Biochemist: The target is a DUF192 domain-containing protein: MATAALPLPASAQQQTGPQPRLPTTQLSAGIHIIRAEVADTDATRRDGLMFRRELPGNDGMLFVFDQPDVQCFWMRNTLLPLSIAFIADDGTIVNIEDMAPQTEDPHCAKKPVRYALEMAQGWFNKHGIAAGKKLDGLP

The starting binder is a nanobody, numbered sequentially along its chain: QLQLVESGGGLVQAGGSLRLSCTASGSAEAMGWFRQGPGKEREFVAYIVVSSGSTYYADSVKGRFTISRDNAKNTLYLQMNSLKSEDTAVYYCAAKTGVSSVLDFVWGKGTRVTVSS

Here is the predicted structure of the unmutated complex.
Amino acid sequence: MATAALPLPASAQQQTGPQPRLPTTQLSAGIHIIRAEVADTDATRRDGLMFRRELPGNDGMLFVFDQPDVQCFWMRNTLLPLSIAFIADDGTIVNIEDMAPQTEDPHCAKKPVRYALEMAQGWFNKHGIAAGKKLDGLP
Amino acid sequence: QLQLVESGGGLVQAGGSLRLSCTASGSAEAMGWFRQGPGKEREFVAYIVVSSGSTYYADSVKGRFTISRDNAKNTLYLQMNSLKSEDTAVYYCAAKTGVSSVLDFVWGKGTRVTVSS
């Protein structure tokens, strides 16, 4: 079977499967360790976790934006239930929202943020992590 | 390059109504309204997914504001009824052209709404 995927154009409107796994970084919230794929380009942020079928354990995706802004996300083409933490430039969580799979309502930061971290839904609550918590390891 | 032009802002008495319009220069996947009140951060108001017609509202405006779109005119509307002083803000039209997981909105310049008592 040929495994050479055609490169999708940067402006493609329809993604048909998950993006390749991205380089990871380690983040921490107190004692809790997070292994986050880093989405830090237009293309990787565009694709995010769409079509991904699993996100085990402490794996997540860290979205890194070029400038702080009020960022919004939706769950179109996203099959996994997720929670998102919106994170200010200083690493402080601004707000956390649970996001149902394959929904199109917007989930927005309450203040300008430099980062967003997506984890499996409930991960933050399970580990006692709420708004105001500071994350370490952010690029 | 998508451009958004808002109109319809102005001064209105509390309890009154106002209709905002936003004309887009091209196609969008979703369109909506955000607002920024004095000393506040920009916040979500209402949003419509163009393909499905699904609408979403902030809790603070549910039952009072109605978002709609005229596809033939490529124009987004926000009908604002039962206006309150806390609705005073600059209202921004927003549009998203792609299907990305991040809602990277293109923004209009805004139209000012002032609600007086």
């Amino acid at each position: 079977m040929a495994t050479a995927a055609l490169p999708l154009p940067a402006s493609a409107q329809q993604q048909t499967g998950p993006q390749p796994r991205l380089p990871t970084t380690q983040l921490s919230a107190g004692i809790h360790i997070i292994r986050a794929e880093v989405a830090d380009t237009d293309a990787t942020r565009r694709d995010g976790l769409m079509f991904r079928r699993e996100l085990p354990g402490n794996d997540g995706m860290l979205f890194v934006f070029d400038q702080p802004d009020v960022q919004c996300f939706w769950m179109r083409n996203t099959l996994l239930p997720l929670s998102i933490a919106f994170i200010a430039d200083d690493g402080t969580i601004v707000n956390i929202e649970d996001m149902a799979p394959q929904t199109e309502d917007p989930h927005c930061a309450k203040k300008p943020v430099r980062y967003a971290l997506e984890m499996a839904q409930g991960w933050f609550n399970k580990h006692g992590i709420a708004a105001g918590k500071k994350l370490d390891g952010l690029p | 390059q998508l451009q958004l032009v808002e109109s319809g802002g102005g001064l209105v008495q509390a309890g009154g109504s106002l209709r905002l319009s936003c004309t887009a220069s091209g196609s969008a996947e979703a369109m909506g309204w955000f607002r920024q009140g004095p000393g506040k951060e920009r916040e979500f108001v209402a949003y419509i997914v163009v393909s499905s017609g699904s609408t979403y509202y902030a809790d603070s405006v549910k039952g009072r504001f109605t978002i709609s779109r005229d596809n033939a005119k490529n124009t987004l509307y926000l009908q604002m009824n039962s206006l309150k002083s806390e609705d005073t803000a600059v209202y921004y039209c927003a549009a998203k052209t792609g299907v990305s997981s991040v809602l990277d909105f293109v923004w209009g310049k805004g139209t000012r709404v002032t609600v007086s008592s």

Every structure and binding outcome we discuss is a computational prediction, not a measurement.

Do arginine in place of the binder's Val49 and asparagine in place of Leu103 favour binding?

Structural biologist: Val49 rests against target Glu104. The binder's Leu103 touches target Cys72, Phe73, Trp74 and Pro106, with a backbone hydrogen bond to Cys72. The pair is predicted to disfavour binding strongly. No reliable pose emerges, perhaps because a polar side chain suits that hydrophobic patch poorly, though either mutation could be responsible.

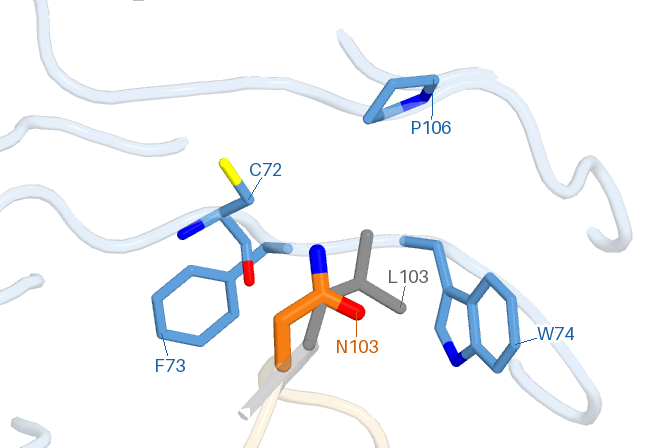
Asparagine in place of Leu103 (old side chain gray, new orange), with target Cys72, Phe73, Trp74 and Pro106 (blue). Throughout, dashed lines are the polar contacts of just the one model drawn; the text follows the consensus of the predictions, so the two can differ.

Biochemist: Does affinity improve with methionine in place of Ser51, phenylalanine in place of Ser52 and tryptophan in place of Phe105?

Structural biologist: The serines graze target Arg76 and Glu104 respectively, while Phe105 lies against target Cys72. No, predicted affinity drops. None of the larger side chains makes a firm contact, and tryptophan only brushes Cys72, so the bulk seems wasted.

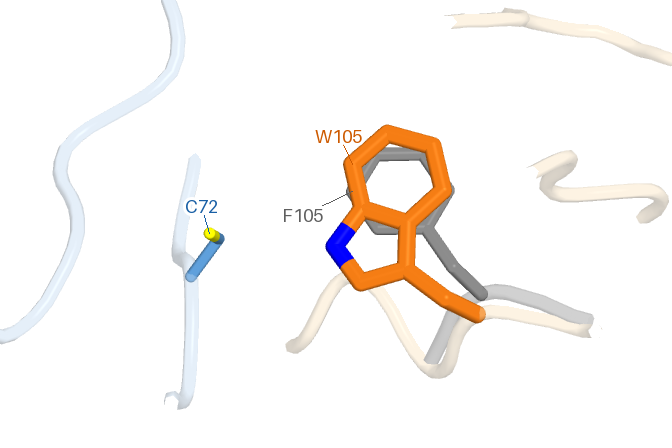
Tryptophan in place of Phe105, with target Cys72.

Biochemist: Would you expect arginine in place of Tyr56 and asparagine in place of Ser101 to help engagement?

Structural biologist: Tyr56 covers target Glu104, Asp105 and Pro106; the binder's Ser101 hydrogen-bonds to the target backbone at Arg45, Arg46 and Trp74. No, they should hinder it. Asparagine reaches target Met50 and Thr78 but loses Arg45, and arginine keeps only Pro106, possibly a poor exchange for the ring's broad contact.

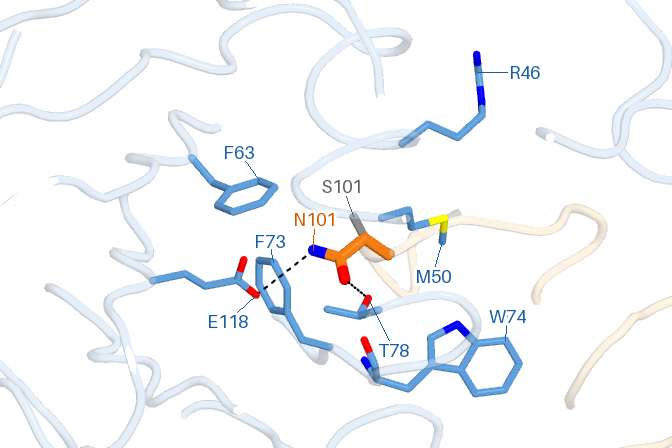
Asparagine in place of Ser101, with target Arg46, Met50, Trp74 and Thr78.

Biochemist: Assume glutamine in place of Glu29, leucine in place of Val49 and glycine in place of Ser100. How does binding respond?

Structural biologist: Glu29 forms a salt bridge with target Arg76, Val49 meets target Glu104, and Ser100 touches target Arg46 while its backbone bonds to Trp74. Binding is predicted to rise, making this the parent sequence. Glutamine hydrogen-bonds to Arg76, glycine keeps the backbone bond, and leucine reaches Trp74 as well as Glu104. That reach may help, although no mutation is isolated here.

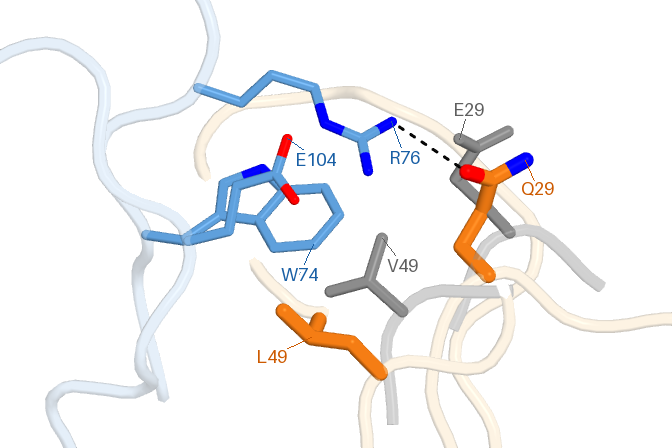
Leucine in place of Val49 and glutamine in place of Glu29, with target Trp74, Arg76 and Glu104.

Biochemist: Would skipping arginine in place of Tyr56 and lysine in place of Val99 mean missing a better binder?

Structural biologist: Tyr56 now sits on target Asp105 and Pro106; Val99 skims target Gln14, Met50, Trp74 and Arg46. No, predicted binding declines sharply. Both replacements make only glancing contacts. Losing the ring probably hurts, and the target's arginines may repel lysine.

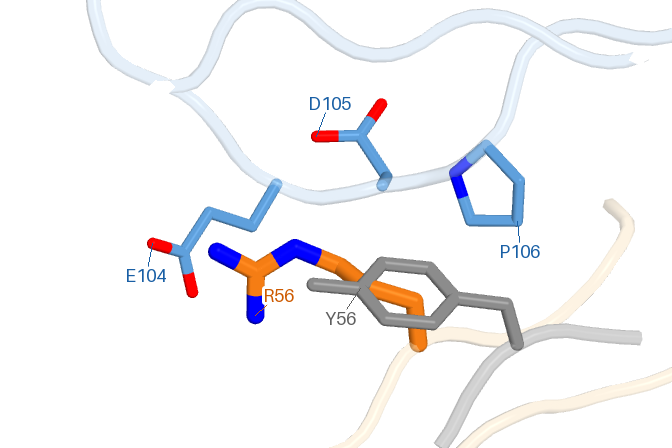
Arginine in place of Tyr56, with target Glu104, Asp105 and Pro106.

Biochemist: Do tyrosines in place of Lys96 and Gly98 favour or disfavour binding?

Structural biologist: Lys96 lies against target Trp74, which the binder's Gly98 hardly reaches. They disfavour it in the predictions. Tyr96 retains that contact and Tyr98 adds target Arg46, so the contacts don't explain the decline.

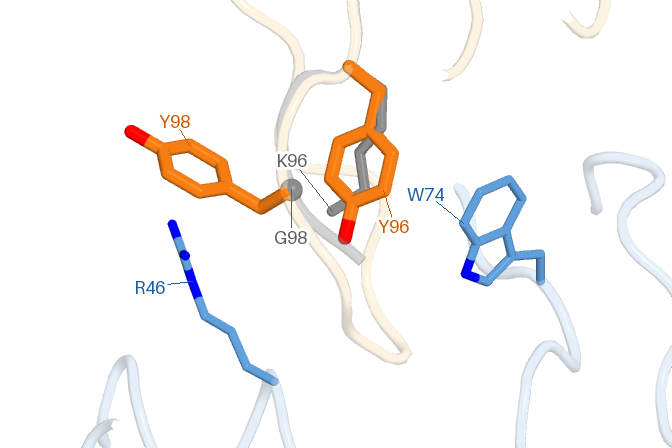
Tyrosines in place of Lys96 and Gly98, with target Arg46 and Trp74.

Biochemist: Do alanine in place of Gly100 and glycine in place of Ser101 improve affinity?

Structural biologist: Both existing backbones hydrogen-bond to target Trp74, and Ser101 also bonds to target Arg46. No, predicted affinity drops steeply, leaving no dependable pose. The pair may disturb the loop shape those bonds require.

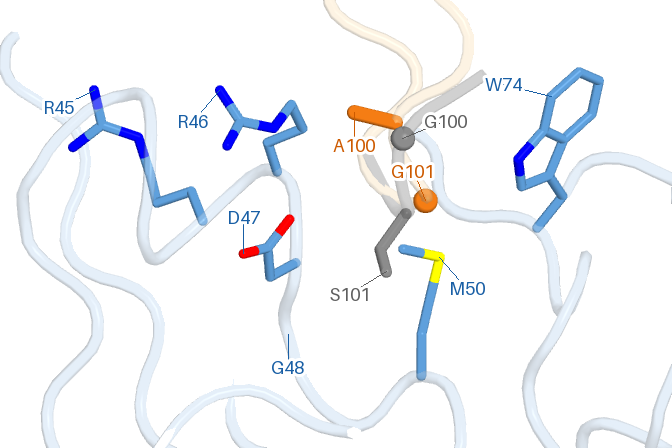
Alanine in place of Gly100 and glycine in place of Ser101, with target Arg45, Arg46, Met50 and Trp74.

Biochemist: Should glutamate in place of Gln29 and serine in place of Gly100 help engagement?

Structural biologist: Gln29 hydrogen-bonds to target Arg76, and Gly100 to target Trp74. No, they should hinder it, even though the salt bridge and contacts with target Arg45 and Arg46 return. Glutamine, glycine or both therefore seem useful; perhaps glycine lets the loop bend more comfortably.

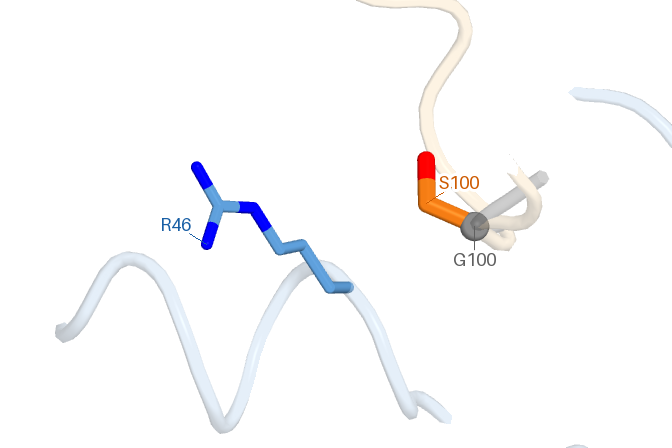
Serine in place of Gly100, with target Arg46.

Biochemist: Assume asparagines in place of Tyr47 and Tyr56. What happens to binding?

Structural biologist: Both rings lean on target Pro106, and Tyr56 also on target Asp105. Binding is predicted to drop greatly. Neither asparagine holds those contacts, and the binder's Leu103 loses target Phe73 and Pro106. A new salt bridge from binder Arg42 to target Asp69 apparently cannot replace the aromatic support.

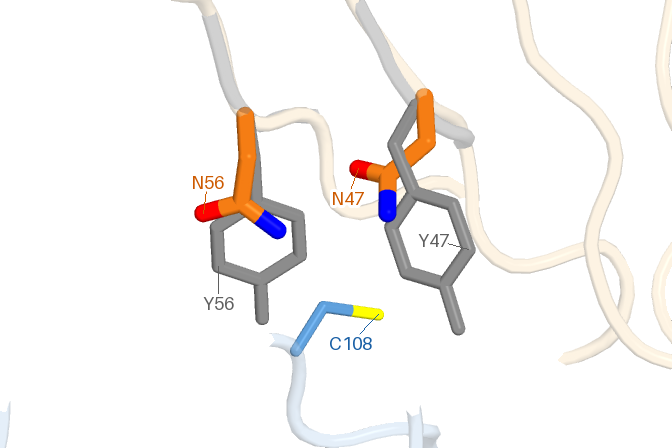
Asparagines in place of Tyr47 and Tyr56, with target Cys108 and the old binder overlaid on the new pose.

Biochemist: Would omitting threonine in place of Leu49 and serine in place of Gly100 cost us a better binder?

Structural biologist: Leu49 touches target Trp74 and Glu104; Gly100 bonds to that same tryptophan. No, modelled binding declines markedly. Serine regains target Arg46, but threonine loses Trp74 and scarcely meets Glu104, suggesting it is too short or too polar.

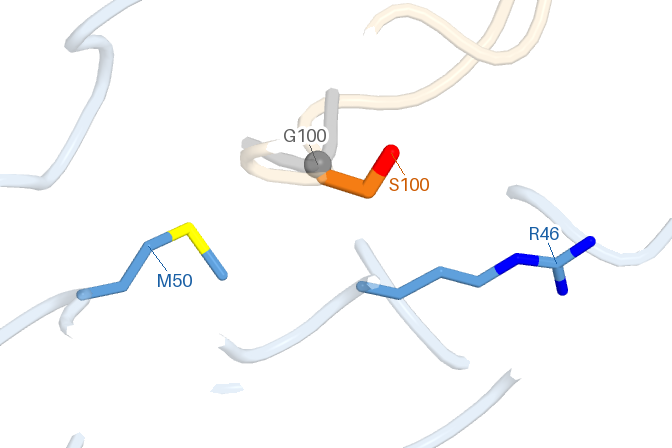
Serine in place of Gly100, with target Arg46 and Met50.

Biochemist: Comment on histidine in place of Leu49 with isoleucine in place of Val102.

Structural biologist: Leu49 spans target Trp74 and Glu104, and Val102 nestles among target Arg45, Phe63, Phe65 and Phe73. The pair is predicted to disfavour binding heavily. Both replacements keep those neighbours, histidine hydrogen-bonding to Glu104, but the pose shifts: Gln29 loses target Arg76 and Leu103 loses target Phe73. Crowding is one possible cause.

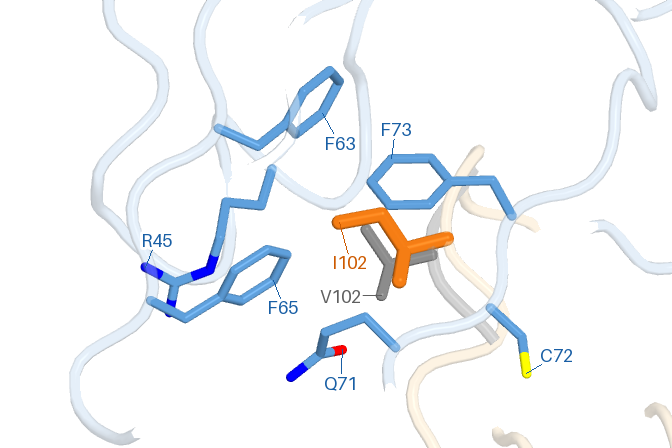
Isoleucine in place of Val102, with target Arg45, Phe63, Phe65 and Phe73.

Biochemist: Does affinity improve with valine in place of Ser101 and proline in place of Val102?

Structural biologist: Ser101 pairs its backbone with target Arg46 and Trp74, while Val102 occupies that phenylalanine-lined pocket. Yes, predicted affinity improves greatly, and this becomes the parent sequence. Valine keeps the pairing and adds packing against target Met50, Phe63, Phe73 and Trp74. Proline meets target Arg45, Arg46 and Phe73, and may stiffen the loop in its bound shape.

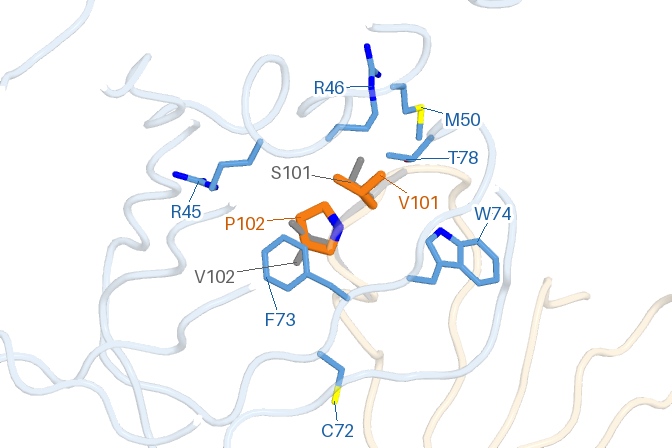
Valine in place of Ser101 and proline in place of Val102, with target Arg45, Arg46, Met50, Phe73 and Trp74.

Biochemist: Would you expect arginine in place of Lys96 and tryptophan in place of Val101 to help?

Structural biologist: Lys96 touches target Trp74, and Val101 sits among target Met50, Phe63, Phe73 and Trp74. No, they should hinder engagement severely. The binder finds no convincing placement, plausibly because tryptophan is too large for that space.

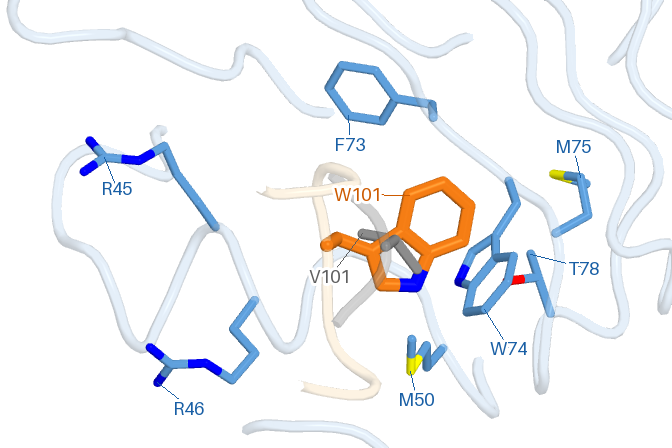
Tryptophan in place of Val101, with target Arg46, Met50, Phe73 and Trp74.

Biochemist: Assume arginine in place of Gln29 and valine in place of Leu103. What is predicted?

Structural biologist: Gln29 bonds to target Arg76; Leu103 spans target Cys72, Phe73, Trp74 and Pro106. Binding is predicted to drop sharply. Arginine reaches Trp74 but puts positive charge beside Arg76, and valine falls short of Pro106. Either could be costly.

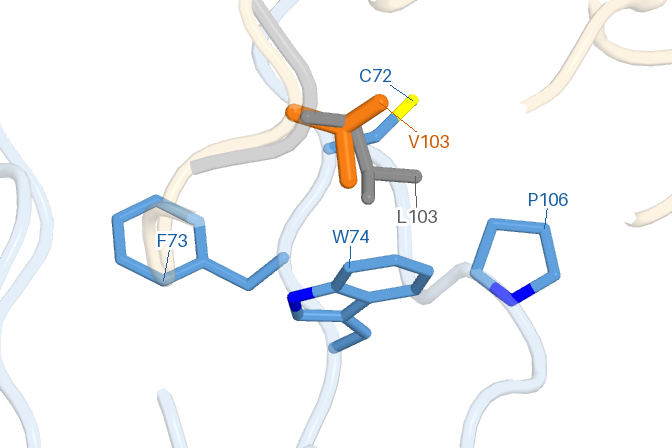
Valine in place of Leu103, with target Cys72, Phe73, Trp74 and Pro106.

Biochemist: Would passing over isoleucine in place of Leu49 and serine in place of Val101 mean missing a better binder?

Structural biologist: Leu49 contacts target Trp74 and Glu104, and Val101 the hydrophobic patch around target Met50. No, it is predicted to bind about the same, so the parent sequence stays. Isoleucine retains both contacts, while serine keeps only the backbone bonds. Valine's packing may thus be dispensable beside the binder's Pro102, unless isoleucine compensates.

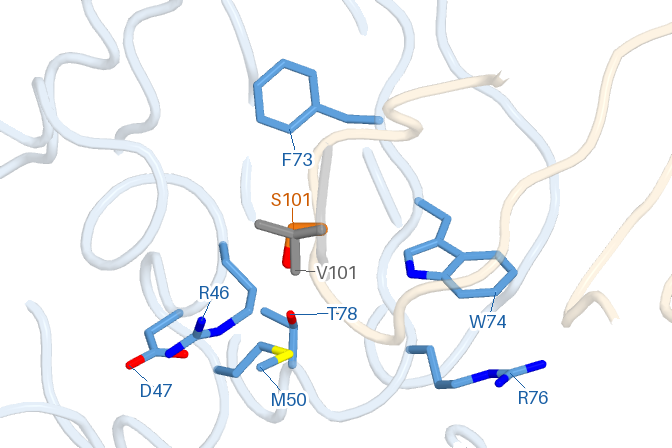
Serine in place of Val101, with target Arg46, Met50, Phe73 and Trp74.

Biochemist: Do isoleucines in place of Lys96 and Pro102 favour binding?

Structural biologist: Lys96 rests on target Trp74, and Pro102 on target Arg45, Arg46 and Phe73. They strongly disfavour computed binding. Ile96 makes no lasting contact, and Ile102 trades target Arg46 for Phe63 and Phe65. Lost reach at 96 or lost rigidity at 102 could explain it.

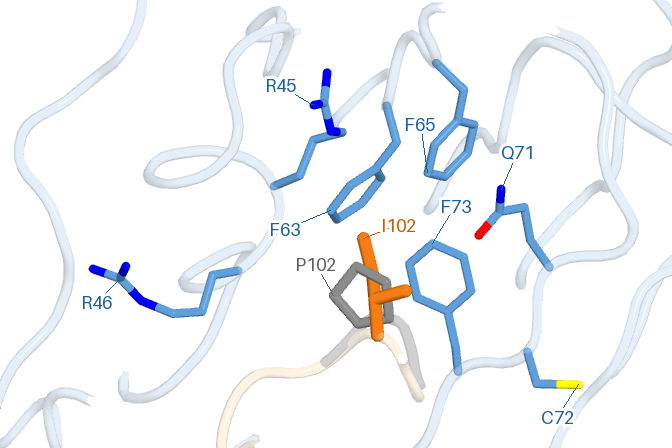
Isoleucine in place of Pro102, with target Arg45, Arg46, Phe63, Phe65 and Phe73.

Biochemist: Do valine in place of Leu49 and serine in place of Val101 improve affinity?

Structural biologist: Both existing side chains touch target Trp74, leucine also meeting Glu104 and valine the Met50 patch. No, predicted affinity drops. Serine again keeps its backbone bonds, but Val49 misses target Trp74. Since the same design with isoleucine at 49 holds level, that shorter reach is the likely cause.

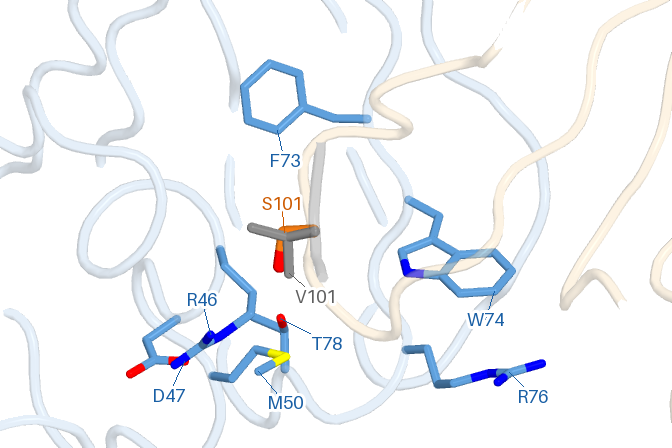
Serine in place of Val101, with target Arg46, Met50, Phe73 and Trp74.

Biochemist: Should arginine in place of the binder's Thr97 and asparagine in place of its Asp104 help engagement?

Structural biologist: Neither existing residue touches the target consistently. Yes, they should help, and both are kept. Arginine still makes no steady contact, and asparagine only brushes target Gln71. Elsewhere, Pro102 gains target Phe65 while Gln29 loses target Arg76. These contacts don't clearly explain the gain.

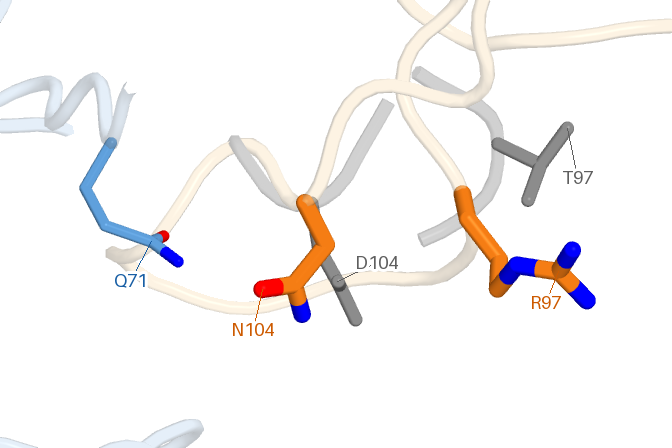
Arginine in place of Thr97 and asparagine in place of Asp104, with target Gln71.

Biochemist: Which design is best overall?

Structural biologist: That one, with a confidently modelled interface and far better predicted binding than the start. It carries Gln29, Leu49, Arg97, Gly100, Val101, Pro102 and Asn104: QLQLVESGGGLVQAGGSLRLSCTASGSAQAMGWFRQGPGKEREFVAYILVSSGSTYYADSVKGRFTISRDNAKNTLYLQMNSLKSEDTAVYYCAAKRGVGVPLNFVWGKGTRVTVSS

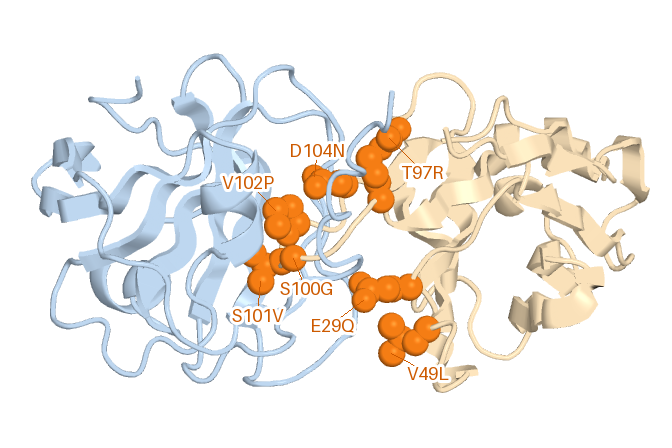
The final complex, with the target pale blue, the binder pale orange and side chains differing from the start as orange spheres.

Biochemist: What does this target want from a binder?

Structural biologist: The predictions favour a loop at binder positions 100 to 103 whose backbone hydrogen-bonds to target Arg46, Cys72 and Trp74. Its preferred form has glycine at 100, compact valine at 101 (serine also seems tolerated), proline at 102 and leucine at 103, long enough to reach target Pro106.

Around that loop, they favour leucine or isoleucine at 49 and lysine at 96 against target Trp74. Aromatic side chains supply much of the rest: binder Phe44, Tyr47 and Tyr56 on target Pro106, and binder Phe34 and Phe105 on target Cys72. Arginine at 97 and asparagine at 104 are favoured as a pair.

Because the mutations come in groups, the warnings are inferences. The predictions argue against replacing the tyrosines with polar or charged side chains, shortening 49 or 103, and putting glycine or tryptophan at 101, isoleucine at 102, or positive charge beside target Arg76.